# A nanobody against arsenate reductase, swap by swap

The target is an arsenate reductase from Gammaproteobacteria: MTLYGIANCDTIKKTRQWLNDQQVPYAFHDYKKQGIDAKLATQMLQALPLDELINKRGTTWRKLPAQVQTEFSADTALALMLAQPSVIRRPVLSDGQHWIVGHDEARLSAFIARKS

The starting binder is a 126-residue nanobody: QVQLVESGGGLVQAGGSLRLSCAASGNISRIVIMGWYRQTPGSQRELVATIVLPYRFLAGNTNYVDSVKGRFTISGDNAKNTVYLQMSSLKPEDTAVYYCNLWKSLGRGVNYDEYWGQGTQVTVSS

A model of the two together, with the target as the first chain:
């Protein structure tokens, strides 16, 4: 089980506490310290809906040039995620085969329960 | 088909410098990112540095793993479809085979191809 995000993010802190309370062991992958490569970003893009994965309501998105926002599509998502990892909605959680994004405790509970 | 050709590896003393090059040729449209990885015997290939090539108003960004920050610099020459890894203040721990990596978009949707070079040996003596 790997949790992906930025350590200095309130949502990531909330998810880490929730996983600890559920006694779920996990590794934390910090984008700022460990980076994000194309393989990892592509796995997320293939496993998760683009609209859930890219946080268009955040400050990182709003600071992008208008043409980047207008031309955003599945074709440009990889480059955007690698150039601006903060645009990736937090948290992302994976067991290596299955992926989930966003802190929703009902969805997270179902996700950890399916891991046998 | 894409071919990646690395060059610039060799033997160097600790504290020394090397510059690796990786030239991409073939069907090189829509390159998204190039990078350098390294591998020692018995270990998995590890990321060293990446450069996102300029694409639709996104500026090229670089990323480095912590162990090489401040010592290695990745750069690109889009006109030549070439990336470089300038390695300075080399340590024996940097000894590895260095591989060039490239991802390109195939067009619509989440469709990418990954390519690897053959690798170039870097050996840092103490």
């Amino acid at each position: 089980m790997t949790l992906y995000g930025i350590a200095n993010c309130d949502t990531i802190k909330k998810t880490r506490q929730w996983l600890n309370d559920q006694q779920v062991p996990y590794a934390f992958h910090d984008y700022k310290k460990q980076g994000i490569d194309a393989k990892l970003a592509t796995q997320m893009l293939q496993a998760l809906p683009l609209d859930e994965l890219i946080n268009k309501r955040g400050t990182t998105w709003r600071k992008l040039p208008a043409q980047v926002q207008t031309e955003f599509s599945a074709d440009t998502a990889l480059a955007l995620m690698l150039a601006q990892p903060s645009v990736i909605r937090r948290p992302v959680l994976s067991d290596g085969q299955h992926w989930i994004v966003g802190h929703d405790e009902a969805r997270l509970s179902a996700f950890i329960a399916r891991k046998s | 088909q894409v071919q990646l050709v690395e060059s610039g590896g060799g033997l160097v003393q600790a504290g020394g410098s090397l510059r690796l090059s990786c030239a991409a040729s073939g069907n090189i449209s829509r390159i998204v990112i190039m990078g350098w990885y390294r591998q020692t015997p018995g270990s998995q290939r590890e990321l060293v540095a990446t450069i996102v090539l300029p694409y639709r108003f996104l500026a090229g960004n670089t990323n480095y793993v912590d162990s090489v920050k401040g010592r290695f610099t990745i750069s690109g020459d889009n006109a030549k479809n070439t990336v470089y890894l300038q390695m300075s203040s080399l340590k024996p721990e940097d000894t590895a085979v260095y591989y060039c990596n490239l991802w390109k978009s195939l067009g619509r949707g989440v469709n990418y191809d990954e390519y690897w070079g053959q690798g170039t040996q870097v050996t840092v003596s103490s």

The site is mostly helical. One stretch of the target presents Asp37, Ala38, Lys39, Thr42 and Leu45, and another offers a nonpolar face of Leu78, Ala79, Leu80, Leu82 and Ala83. The binder's CDR1 and CDR2 loops lie on that face, CDR3 spans both stretches, and the framework meets the target around Asp37.

Every structure and outcome here is predicted, with no input from binding measurements. Numbering runs sequentially along each chain and follows no antibody scheme. Each mutant is built on and compared with the baseline, the best design so far.

## The CDRs on the helical face

With Ile33Ala in CDR1, the binder is predicted to hold the target far more firmly. The isoleucine rests against target Leu82, which the alanine only grazes. In CDR2, Tyr55 picks up target Ala79 and Arg56 leaves target Thr76. Removing a bulky, branched side chain may let the neighbouring loop settle better on the helix. This mutant becomes the baseline.

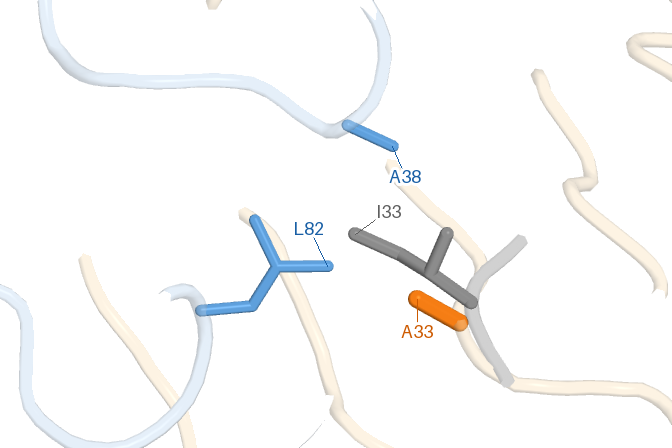
Ile33Ala, with the old side chain in gray, the new one in orange, and target Ala38 and Leu82 in blue. Here and below, any dashes link polar atoms that lie close in one sampled model; the text counts only contacts that most of the models share.

The binder is next altered by Phe57Asp/Leu106Val/Val110Ile, and its modelled grip tightens. In CDR2, Asp57 gives up the phenylalanine's contacts with target Gln67 and Val68, while nearby Ala59 gains a backbone hydrogen bond to target Gln84. In CDR3, residue 106 has no lasting contact either way, and Ile110 keeps target Leu45 but loses the packing and backbone hydrogen bond with Gln46. No single swap can take the credit, and all three pass into the baseline.

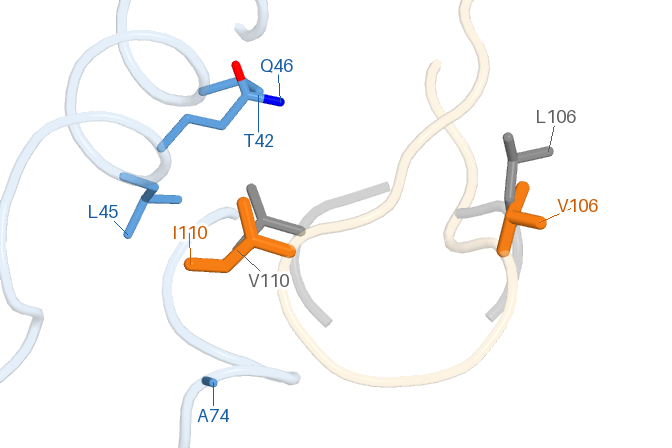
Val110Ile and Leu106Val, with target Thr42, Leu45, Gln46 and Ala74.

The Ile110Val mutant shows essentially unchanged predicted binding. The restored valine touches target Gln46 as well as Leu45, so either branched side chain seems to serve, and the previous gain probably comes from the other swaps. The baseline keeps Ile110.

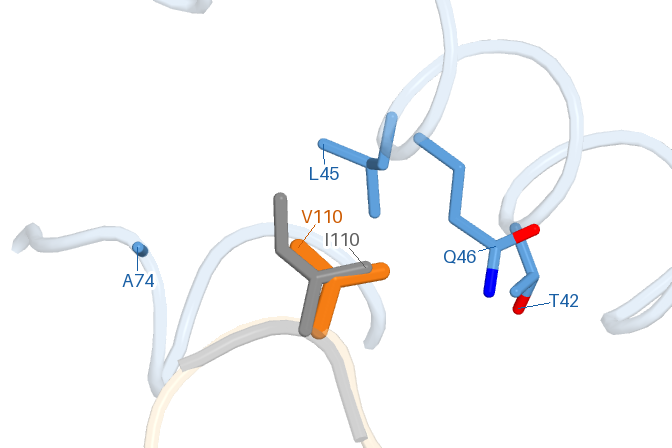
Ile110Val, with target Thr42, Leu45, Gln46 and Ala74.

With Tyr55Leu in CDR2, the binder is expected to hold the target about as firmly. The tyrosine lies against target Val68, Ala79 and Leu80, whereas the leucine finds no regular partner. Framework contacts shift too, with Asn63 reaching target Pro85 and Val65 replacing Asp66 against target Lys33, which may compensate. Tyr55 stays.

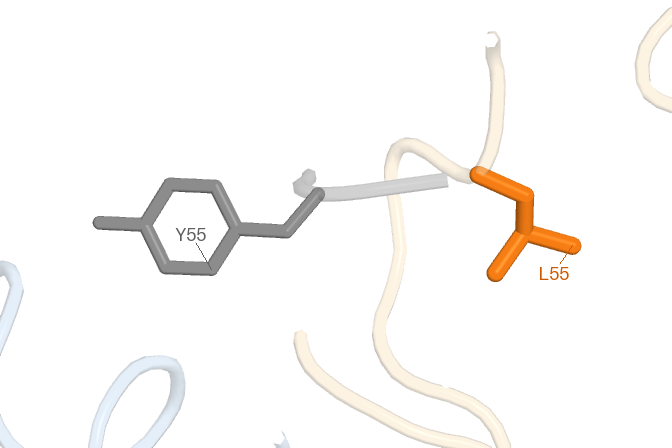
Tyr55Leu, with the old binder laid onto the new pose and no target residue near enough to draw.

## Around target Thr42, Asp75 and Leu78

Altering the binder by Tyr55Leu/Arg108Gly/Tyr112Phe loosens its computed grip. Leu55 retains only target Val68. In CDR3, Gly108 cannot make the arginine's salt bridge to target Asp75, and Phe112 keeps target Leu78 but loses Thr42, which binder Trp103 also leaves. Since Tyr55Leu alone is neutral, suspicion falls on the CDR3 swaps.

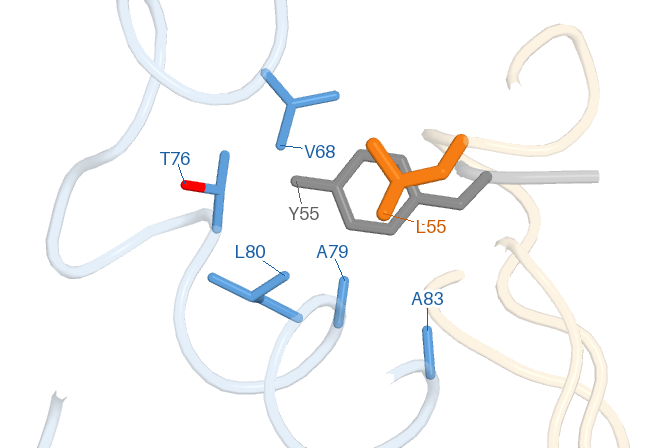
Tyr55Leu, with target Val68, Thr76, Ala79, Leu80 and Ala83.

The Tyr112Leu mutant shows poorer predicted binding. The tyrosine spans target Thr42 and Leu78; the leucine keeps Leu78 but trades Thr42 for Ala38. Binder Val32 also comes off target Leu78, and some framework packing goes. A shorter, aliphatic side chain seems less able to bridge the two helices.

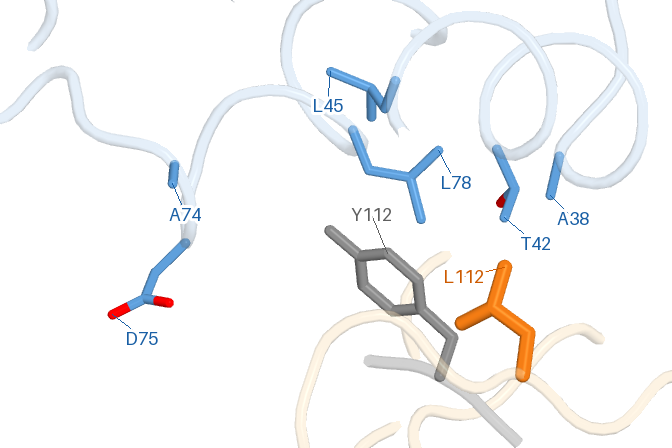
Tyr112Leu, with target Ala38, Thr42, Leu45, Ala74, Asp75 and Leu78.

With Arg108Lys, the modelled binder holds the target about as firmly as before. The lysine keeps the positive charge but only brushes target Asp75, so the arginine's salt bridge itself appears to be worth little, as is common for charge pairs near water. The baseline keeps Arg108.

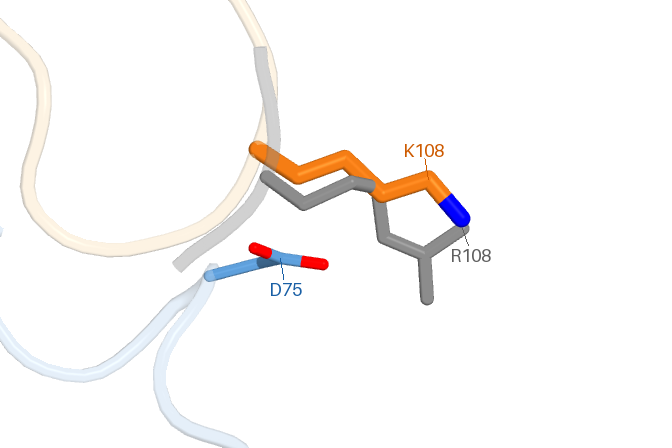
Arg108Lys, with target Asp75.

When the binder takes Arg108Gly/Ile110Val/Tyr112Phe, its predicted grip loosens. The salt bridge to target Asp75 goes, Val110 adds target Gln46, and Phe112 again loses target Thr42. The valine is harmless alone, which points to position 108 or 112 without separating them.

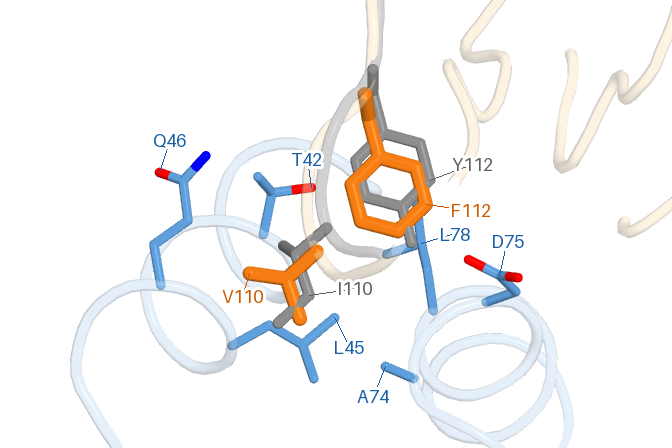
Tyr112Phe and Ile110Val, with target Thr42, Leu45, Gln46, Ala74, Asp75 and Leu78.

The Tyr55Ile/Gly109Glu/Tyr112Trp mutant shows far poorer computed binding. Ile55 falls out of contact, and Glu109 loses the backbone hydrogen bond that the glycine makes to target Asp75, although Trp112 still covers target Thr42 and Leu78. Binder Val52 and Asn63 also let go of target Leu82, and binder Lys69 nears the like charge of target Lys32. An acid placed by target Asp75 could be repelled, but the blame cannot be divided among these swaps.

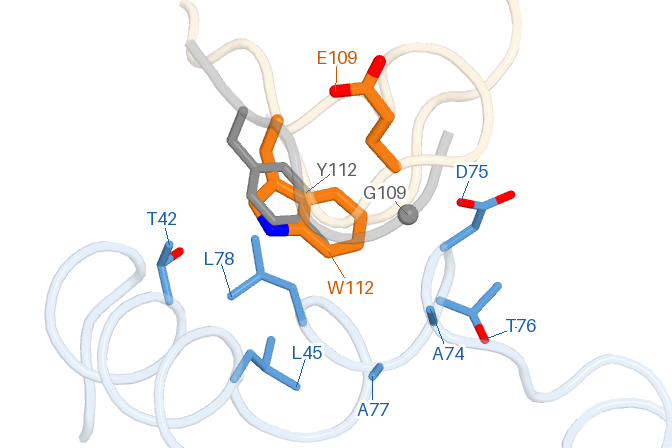
Tyr112Trp and Gly109Glu, with target Thr42, Leu45, Ala74, Asp75, Thr76, Ala77 and Leu78.

## The nonpolar patch and its rim

With Val32Ile in CDR1, the predicted hold on the target is about the same. Both side chains sit on target Leu78 and Ala79, so this nonpolar spot seems to accept an extra carbon without rewarding it. Val32 stays.

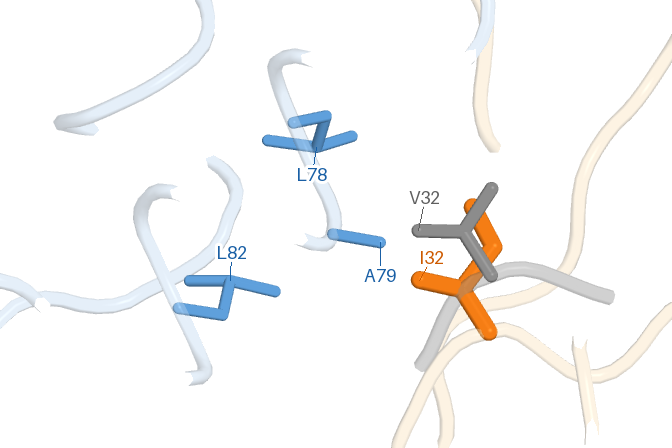
Val32Ile, with target Leu78, Ala79 and Leu82.

The binder is then altered by Lys104Arg/Ile110Val/Tyr112Phe, which weakens its modelled grip. Neither residue at CDR3 position 104 engages the target consistently, Val110 adds target Gln46, and Phe112 loses target Thr42. With Arg108 left in place this time, the phenylalanine is the likeliest cause.

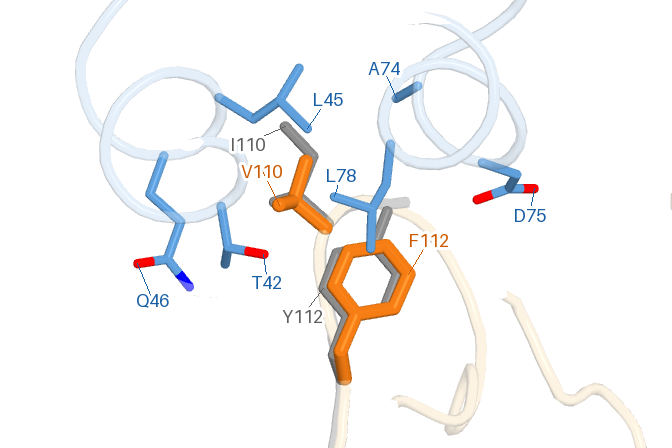
Ile110Val and Tyr112Phe, with target Thr42, Leu45, Gln46, Ala74, Asp75 and Leu78.

The Ala33Val/Val52Asn/Tyr112Leu mutant shows far poorer predicted binding. Its placement on the target is too uncertain for contacts to be read. In the baseline, Val52 of CDR2 sits on target Ala79, Leu82 and Ala83, whose side chains offer a polar amide no hydrogen bonds. Renewed bulk at binder position 33 may also add to the cost already seen for Tyr112Leu, but both explanations are conjecture.

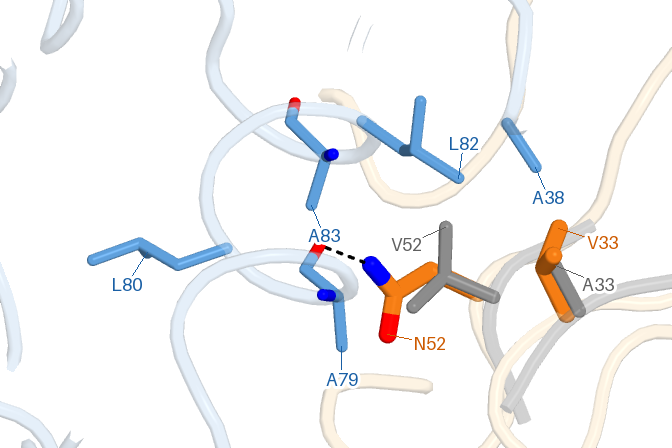
Val52Asn and Ala33Val, with target Ala38, Ala79, Leu80, Leu82 and Ala83.

With Tyr112Arg, the binder is expected to hold the target less firmly. The arginine still reaches target Leu78, but both it and binder Trp103 are off target Thr42. A flexible, charged chain is apparently a poor substitute for the flat phenol ring.

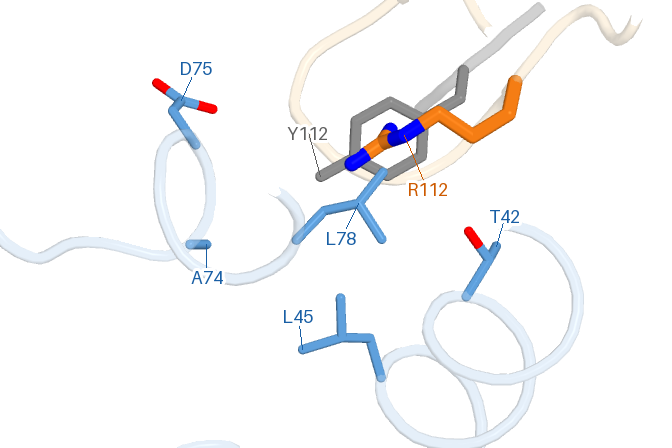
Tyr112Arg, with target Thr42, Leu45, Ala74, Asp75 and Leu78.

Altering CDR2 by Leu58Asn leaves the computed grip much as it was. The leucine's contact with target Pro65 disappears, as do contacts from other binder residues to target Asp37 and Leu82. New framework packing against target Lys33, Ala83 and Pro85 may balance those losses. Leu58 stays.

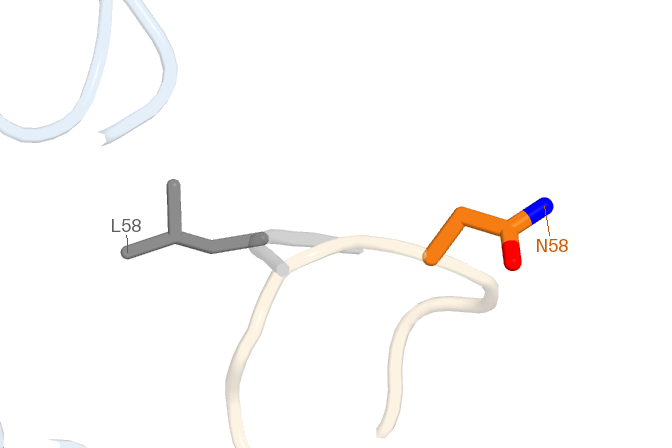
Leu58Asn, with the old binder laid onto the new pose and no target residue near enough to draw.

The single Tyr112Phe mutant shows poorer modelled binding. Only the hydroxyl is removed, and the ring stays on target Leu78 while losing Thr42. The hydroxyl seems to supply reach or fit, since the lost contact is packing and no hydrogen bond is evident. This swap could by itself account for the setbacks in the earlier mutants containing it.

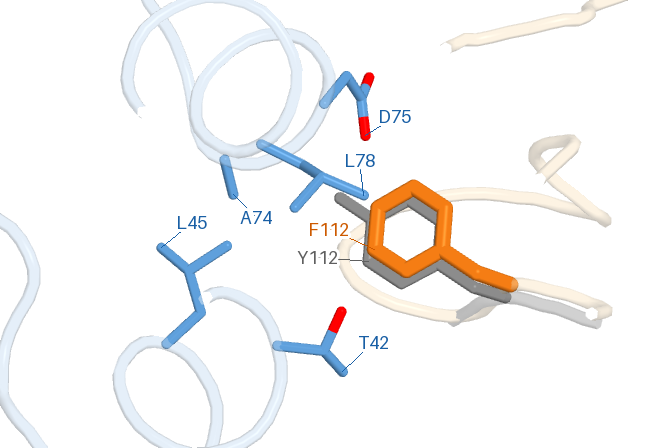
Tyr112Phe, with target Thr42, Leu45, Ala74, Asp75 and Leu78.

With Tyr112His, the binder is predicted to hold the target less firmly. The smaller ring keeps target Leu78, but neither it nor binder Trp103 now rests on target Thr42. A polar aromatic ring is apparently not enough without the length of tyrosine.

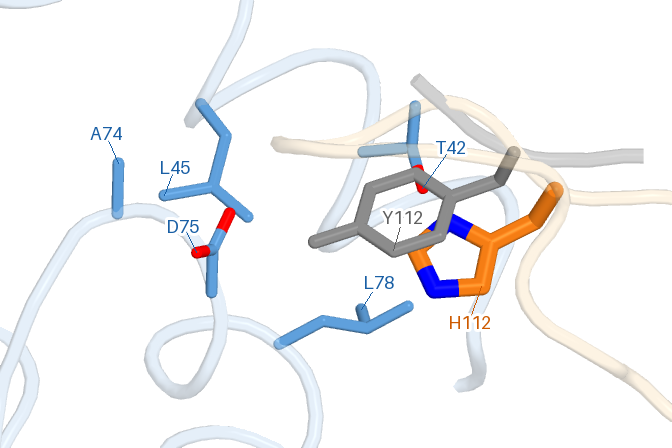
Tyr112His, with target Thr42, Leu45, Ala74, Asp75 and Leu78.

## The loops facing target Asp75 and Ala79

The binder is altered by Gly109Asp, and its computed grip loosens. The glycine's backbone hydrogen bond to target Asp75 is lost, and the new aspartate merely skims target Gln46. As with glutamate here, charge repulsion is plausible, though the loop may instead need a backbone shape that glycine adopts most easily.

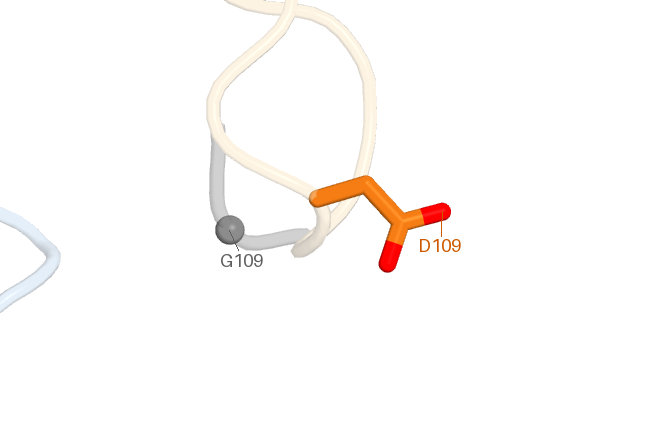
Gly109Asp, with the old binder laid onto the new pose and no target residue near enough to draw.

The Pro54Leu mutant, in CDR2, shows far better predicted binding. Proline and leucine alike only graze target Ala79, and it is their neighbours that change partners. Binder Tyr55 leaves target Val68 and Leu80 to lie against Thr76 and hydrogen-bond to the backbone of Asp75, while binder Leu58 moves from target Pro65 to Val68. Lifting proline's restraint on the backbone probably lets the loop reseat itself. The swap is kept.

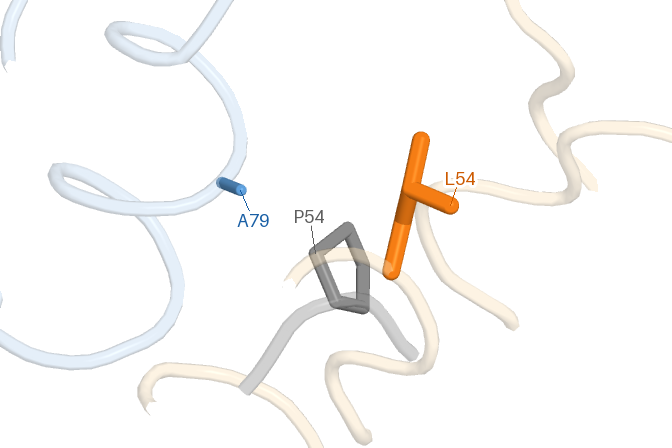
Pro54Leu, with target Ala79.

## The whole interface

The best design carries Ile33Ala/Pro54Leu/Phe57Asp/Leu106Val/Val110Ile. Its interface is modelled with confidence, and it is predicted to bind far better than the starting nanobody.

Its sequence is: QVQLVESGGGLVQAGGSLRLSCAASGNISRIVAMGWYRQTPGSQRELVATIVLLYRDLAGNTNYVDSVKGRFTISGDNAKNTVYLQMSSLKPEDTAVYYCNLWKSVGRGINYDEYWGQGTQVTVSS

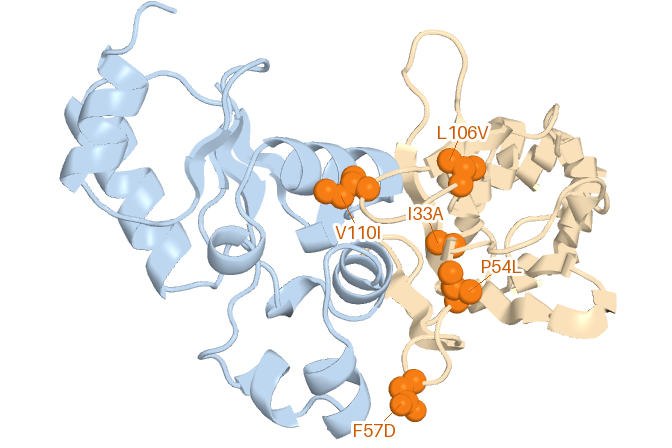
The final complex, with the target in pale blue, the binder in pale orange, and side chains that differ from the start as orange spheres.

The predictions favor a binder that covers the target's Leu78 to Ala83 face with aliphatic side chains, here Val32, Val52 and Leu58, although position 58 tolerates asparagine while Pro54 is present. They strongly prefer alanine to isoleucine at binder position 33 and leucine to proline at 54. Neither preferred residue makes much contact, so both probably help by letting CDR2 seat well.

In CDR3, the favored design lays the broad ring of Trp103 over target Ala38, Lys39 and Thr42, with isoleucine or valine at 110 against target Leu45. Glycine is preferred at binder position 109, where the backbone meets target Asp75, while either arginine or lysine serves at 108. Tyrosine at 112 beats every single replacement tried, although in the final model it retains only target Leu78, so its reach to Thr42 may not be the whole reason. The unaltered framework completes the interface, with Tyr37 and Leu47 at target Asp37, and Asn61 and Asn63 hydrogen-bonding to target Gln84 and the Leu82 backbone, respectively.

The predictions argue against a binder with bulk at 33, proline at 54, an acid at 109 or a substitute for Tyr112. Less certainly, they also disfavor a polar side chain at 52, where the binder meets the target's nonpolar face.